# Editing a nanobody against a Pseudomonas thioredoxin domain-containing protein

The target, a thioredoxin domain-containing protein from Pseudomonas: MGLINTVIDDADAYRRALQTPRTVFMLFVSPQCPACGAAKPLFSKVASRYRRQAALYVLDTSQTPRHPEVTGTPTLLILKNGRLLEKLKGFGPWETQEQTLKKTFERHTRGVPTKRARPR

The starting binder, a 118-residue nanobody: QVKLEESGGGLVQAGGSLRLSCAASGRPFSELSFGWFRQTPGKERELVAAISPGGGKTHYADSVKGRFTISRDNAKSTVYLQMNSLKPEDTAVYYCAAQDRSSNGPYWGPGTQVTVSS

The site combines a target loop, G92 to T96, with helical residues including P34, A38, P41 and E98. Binder F37, L47, A50, A97, Q99 and P106 surround target W94, while the binder's CDR2 lies against target E95. Numbering is sequential along each chain, not by an antibody scheme.

All structures and outcomes here are computed, so experiments might show something different. Each trial edits the binder and is compared with the incumbent, the best design so far.

## Trial 1: R101L

R101, in CDR3, has no steady contact with the target. What's the likely effect of R101L?

Likely no real change. Leucine reaches target P93, but this nonpolar contact seems to add little, and the starting design remains the incumbent.

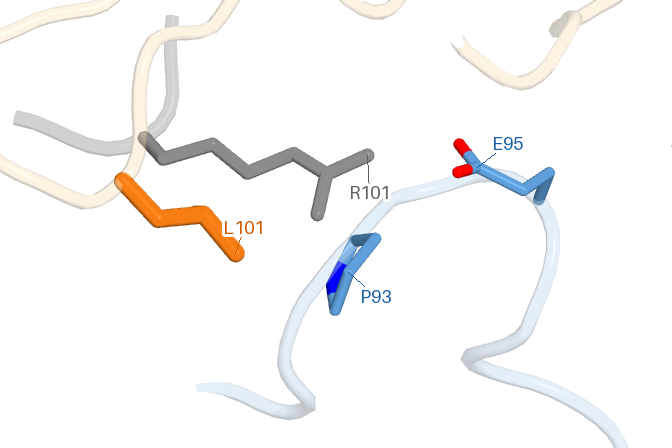
R101L near target P93 and E95, with the old side chain gray, the new one orange and target residues blue. These views use one predicted model apiece and draw its polar contacts as dashes; the text goes by what most predictions agree on, which may be fewer bonds.

## Trial 2: A97I

A97, in CDR3, rests against target W94. What does A97I do to the strength of the complex?

It is predicted to weaken it, and the edit is dropped. No reliable binding pose emerges. Branched isoleucine may need more room than there is beside the tryptophan.

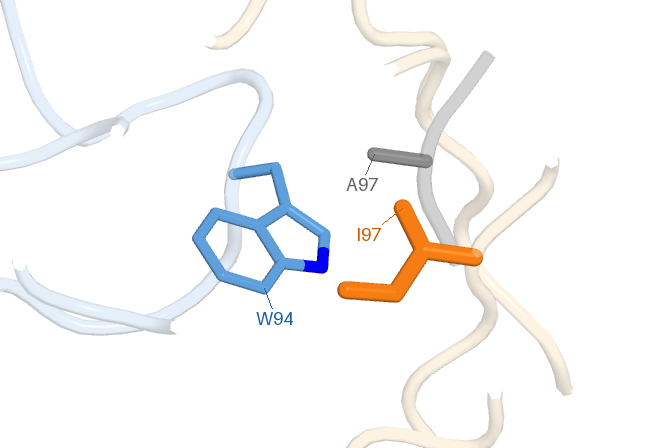
A97I beside target W94.

## Trial 3: S52D

S52, in CDR2, touches target E95. In what direction, if any, would S52D move binding?

Predicted binding stays put, so serine stays. Aspartate keeps the contact and brings its negative charge close to target E95, apparently at little net cost.

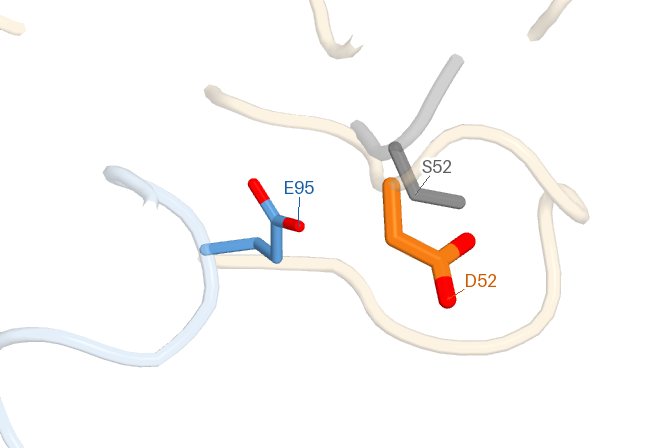
S52D beside target E95.

## Trial 4: S52A

Alanine would remove the hydroxyl from that same serine beside target E95. What happens to binding with S52A?

It is expected to be roughly unchanged, and the incumbent stands. Alanine still touches target E95, suggesting that the hydroxyl contributes little.

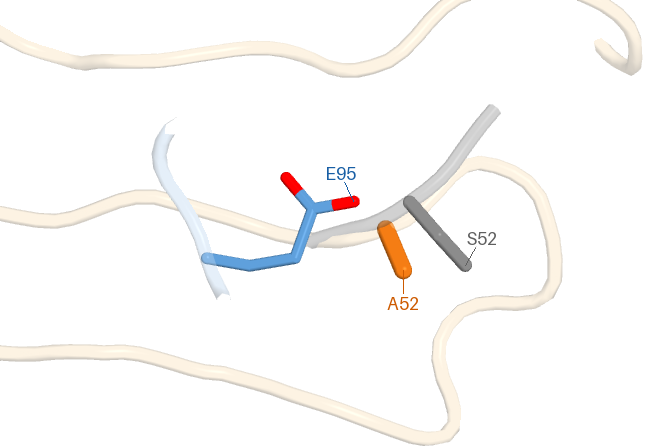
S52A beside target E95.

## Trial 5: S52G/R101Y/S102G

S52 touches target E95, while R101 and S102 in CDR3 have no steady partners. What's the likely effect of S52G/R101Y/S102G?

Likely a gain in binding, and this becomes the incumbent. Y101 lies against target P93 and hydrogen-bonds to target E95. G52 only grazes that glutamate, and G102 has no steady contact.

Binder S33, in CDR1, also gains a hydrogen bond to target E95. Removing the side chain at 52 may let the glutamate settle among these partners, but no single edit can be credited.

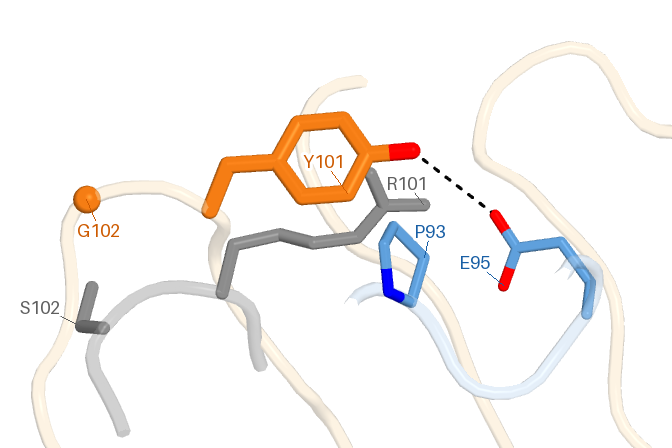
R101Y and S102G with target P93 and E95.

## Trial 6: Y101K

Y101 contacts target P93 and hydrogen-bonds to target E95. What does Y101K do to the strength of the complex?

Nothing notable is predicted, and tyrosine stays. Lysine makes no steady contact, even with a glutamate nearby, while binder E44 picks up target K40. The tyrosine's contacts therefore look dispensable.

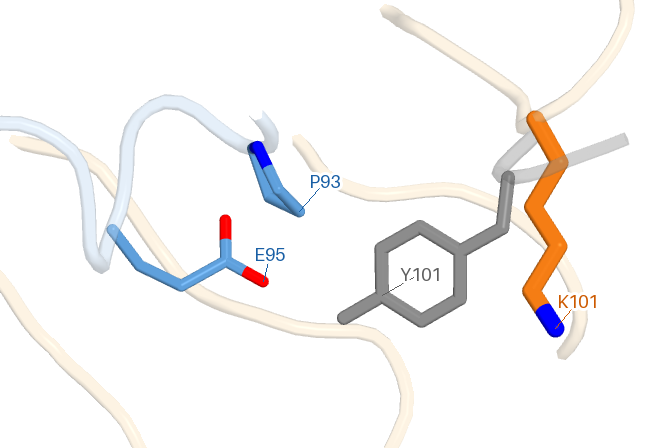
Y101K near target P93 and E95.

## Trial 7: P53S

P53, in CDR2, only brushes target E95. In what direction, if any, would P53S move binding?

Downward, by prediction, so proline stays. Serine makes equally little contact. Binder E44 and H59 gain contacts with target K40 and E98, respectively, but binder S33 loses its hydrogen bond to target E95. Proline's rigidity may help shape the space around that glutamate.

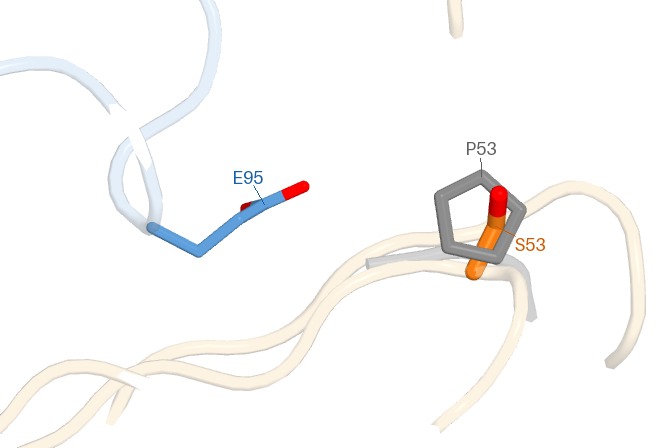
P53S near target E95.

## Trial 8: S33T/G52E/K57D

S33 hydrogen-bonds to target E95, G52 grazes it, and K57 in CDR2 lies against target E95 and T96. What happens to binding with S33T/G52E/K57D?

Predicted binding gets much weaker, and the set is discarded. There is no trustworthy pose to inspect. Adding two acids and removing a lysine near target E95 plausibly causes repulsion, though the threonine could also contribute.

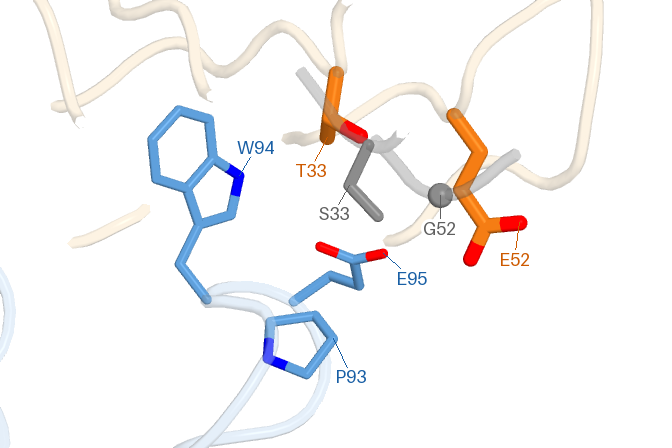
S33T and G52E with target P93, W94 and E95.

## Trial 9: G52E

G52 makes only glancing contact with target E95. What's the likely effect of G52E alone?

Likely a loss in binding, so glycine stays. E52 presses against target E95, like charge beside like. Binder S33 and Q99 lose their hydrogen bonds to target E95 and the W94 backbone, binder D62 loses a salt bridge to target K45, and new contacts with the target's helices do not compensate.

Aspartate was tolerated here in the starting design, so charge alone is an incomplete explanation. Glutamate's length, or disruption of the newer S33 bond, may matter.

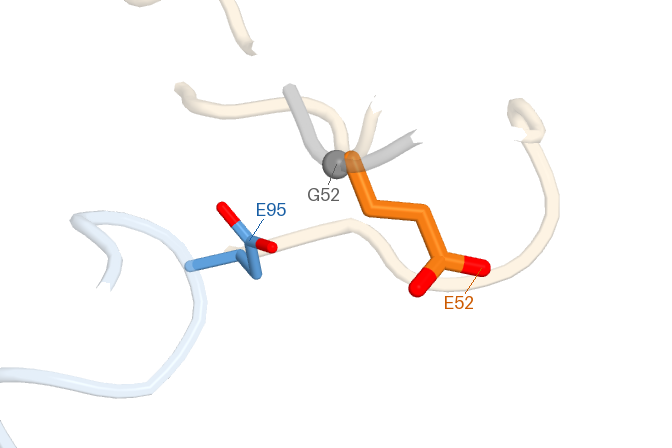
G52E beside target E95.

## Trial 10: P106V

P106, in CDR3, sits against target W94. What does P106V do to the strength of the complex?

It is predicted to strengthen it, and V106 joins the incumbent. Valine touches the same tryptophan, so the contacts do not explain the gain. A better nonpolar fit or a less constrained backbone is possible.

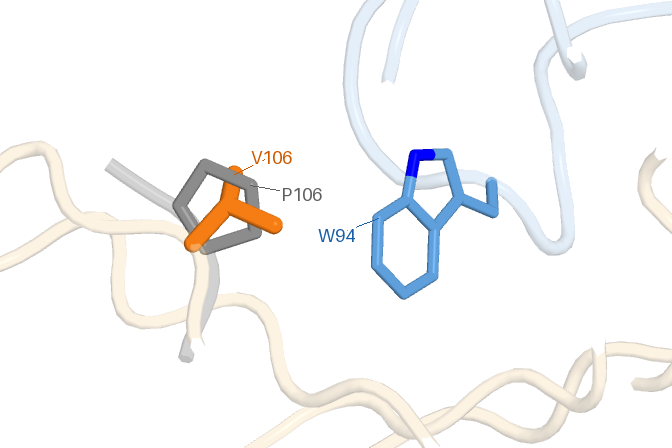
P106V beside target W94.

## Trial 11: G52N/K57R/Q99T

G52 grazes target E95 and K57 rests on it. Q99, in CDR3, touches target P93 and W94 and hydrogen-bonds to the latter's backbone. In what direction, if any, would G52N/K57R/Q99T move binding?

The prediction points downward, and none is kept. N52 and R57 contact much as their predecessors did, but T99 retains only the packing on target W94. Other contacts shift too, and binder S33 loses its bond to target E95. Shorter reach at 99 or crowding at 52 could be responsible.

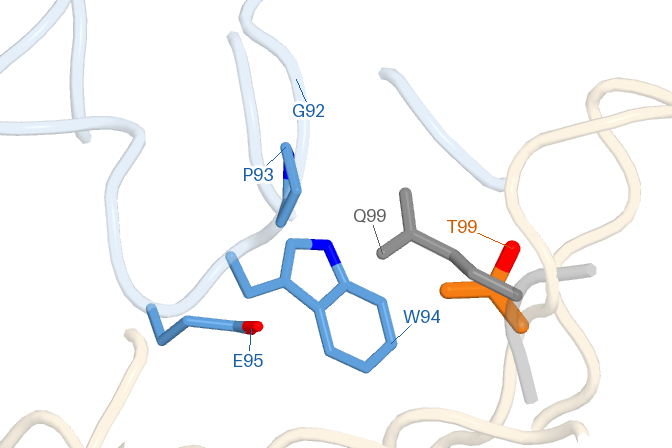
Q99T with target G92, P93, W94 and E95.

## Trial 12: F34Y

F34, in CDR1, has only marginal contact with target W94. What happens to binding with F34Y?

Nothing much is expected, and the edit is not kept. Tyrosine is just as marginal, so its hydroxyl seems to offer the interface nothing.

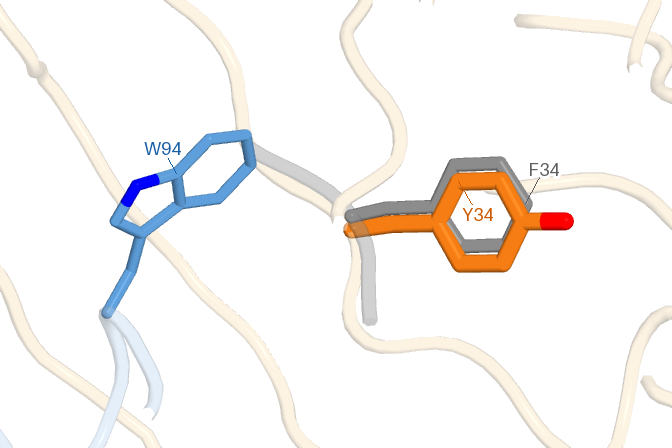
F34Y near target W94.

## Trial 13: G55S

G55, in CDR2, has no steady target contact. What's the likely effect of G55S?

Likely no real change, and glycine stays. Serine finds no partner either. Elsewhere, contacts with target P34, A35 and P41 appear while others with target A38 and K45 vanish, with no apparent net benefit.

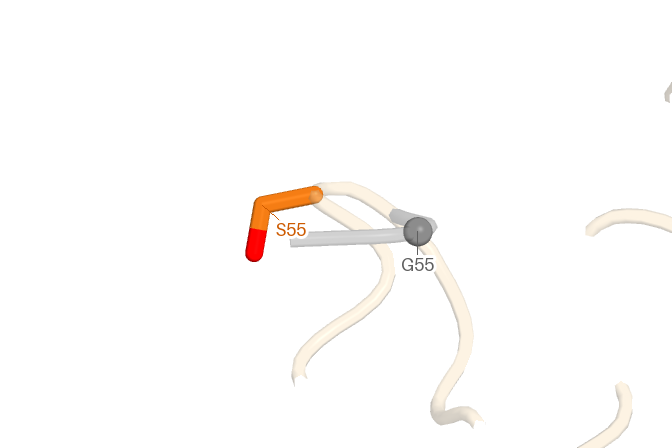
G55S, with the old binder laid onto the new pose and no target residue close enough to draw.

## Trial 14: G35W

G35, in CDR1, just brushes target W94. What does G35W do to the strength of the complex?

It is predicted to weaken it severely, and the edit is rejected. No dependable pose is found. Glycine's lack of a side chain probably leaves room for target W94, which a binder tryptophan would take away.

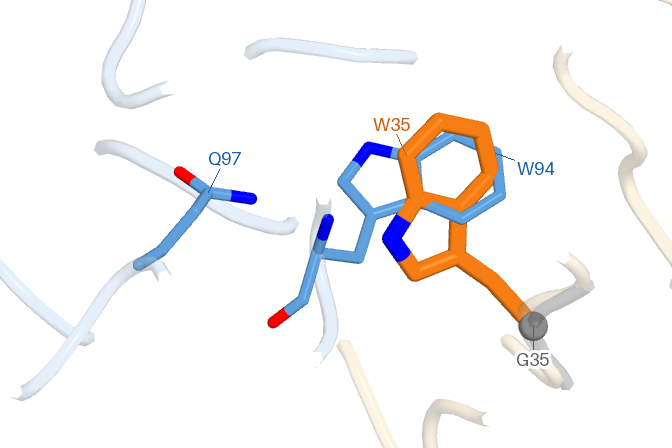
G35W laid onto the earlier design's pose, with target W94 and Q97.

## Trial 15: A98V

A98, in CDR3, scarcely contacts target W94. In what direction, if any, would A98V move binding?

In neither direction, by prediction, so alanine stays. Valine remains peripheral, although binder F37 and V106 gain contacts with target G37 and P34, respectively. Its extra bulk probably points away from the tryptophan.

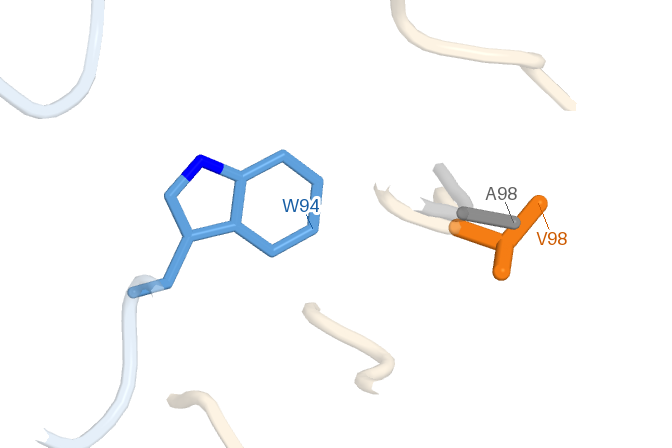
A98V near target W94.

## Trial 16: Q99F

Q99 lies against target P93 and W94, with a hydrogen bond to the W94 backbone. What happens to binding with Q99F?

Predicted binding improves greatly, making this the incumbent. Phenylalanine gives up that bond but covers target G92, P93 and W94. The backbone of binder A97 now hydrogen-bonds to target W94, and binder E44 and H59 gain contacts, while those with target K45 and between binder L47 and target A38 disappear.

A broad, nonpolar ring seems to suit this glycine-proline-tryptophan surface. That also fits the shorter threonine's loss of contact here, though it came with other edits.

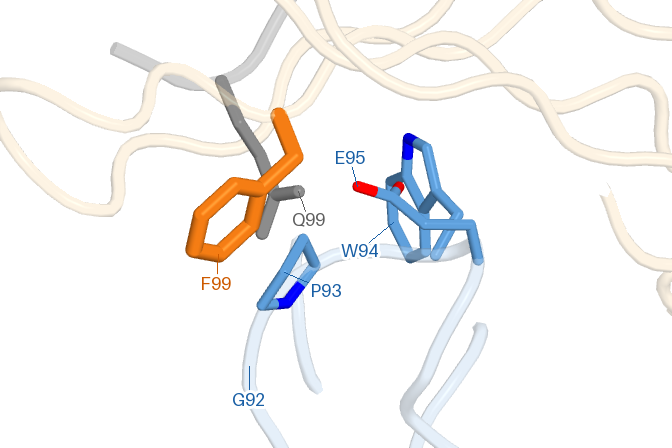
Q99F with target G92, P93, W94 and E95.

## Trial 17: G35Y

G35 sits at the edge of target W94, now with F99 in the binder. What's the likely effect of G35Y?

Likely a large loss in binding, so glycine stays. As with tryptophan, no credible pose emerges, again suggesting there is no room for a ring.

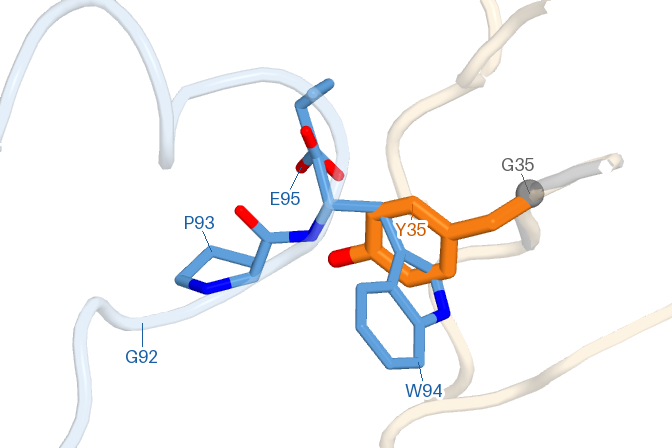
G35Y laid onto the earlier design's pose, with target G92, P93, W94 and E95.

## The best design

The overall best comes from trial 16 and carries S52G/Q99F/R101Y/S102G/P106V. It is predicted to bind far better than the start, with a confidently modelled interface.

Its sequence: QVKLEESGGGLVQAGGSLRLSCAASGRPFSELSFGWFRQTPGKERELVAAIGPGGGKTHYADSVKGRFTISRDNAKSTVYLQMNSLKPEDTAVYYCAAFDYGSNGVYWGPGTQVTVSS

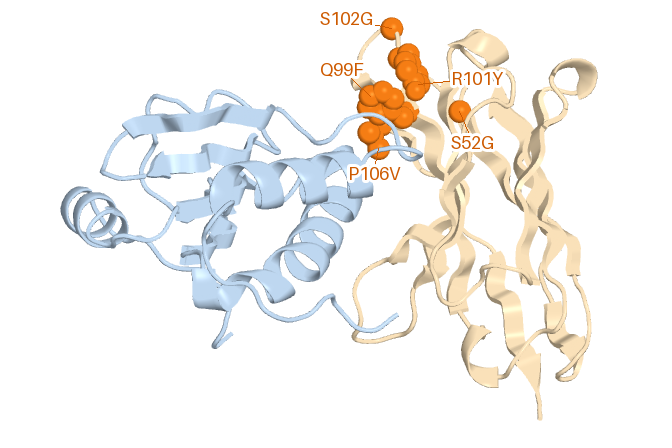
The final complex, with the target pale blue, the binder pale orange and side chains that differ from the start as orange spheres.

## What this target wants

The predictions favor a close nonpolar fit around target W94, formed by binder F37, A50, A97, F99 and V106. The clearest gain comes from an aromatic ring at 99 spanning target G92 to W94, and valine is preferred over proline at 106. Binder positions 35 and 97 favor staying small: avoid rings at 35 and isoleucine at 97.

Around target E95, the predictions favor binder S33 as a hydrogen-bond partner, with G52, P53 and K57 nearby. Every loss that leaves a readable pose lacks the S33 bond. Avoid glutamate at 52, especially alongside further acidic edits. Y101 also bonds to target E95, but appears replaceable.

At the rim, binder E44 forms a modelled salt bridge with target K40, H59 meets target E95 and E98, and W108 packs against target P34 and A38 while hydrogen-bonding to the P34 backbone. These positions go unedited, so their preferences remain open.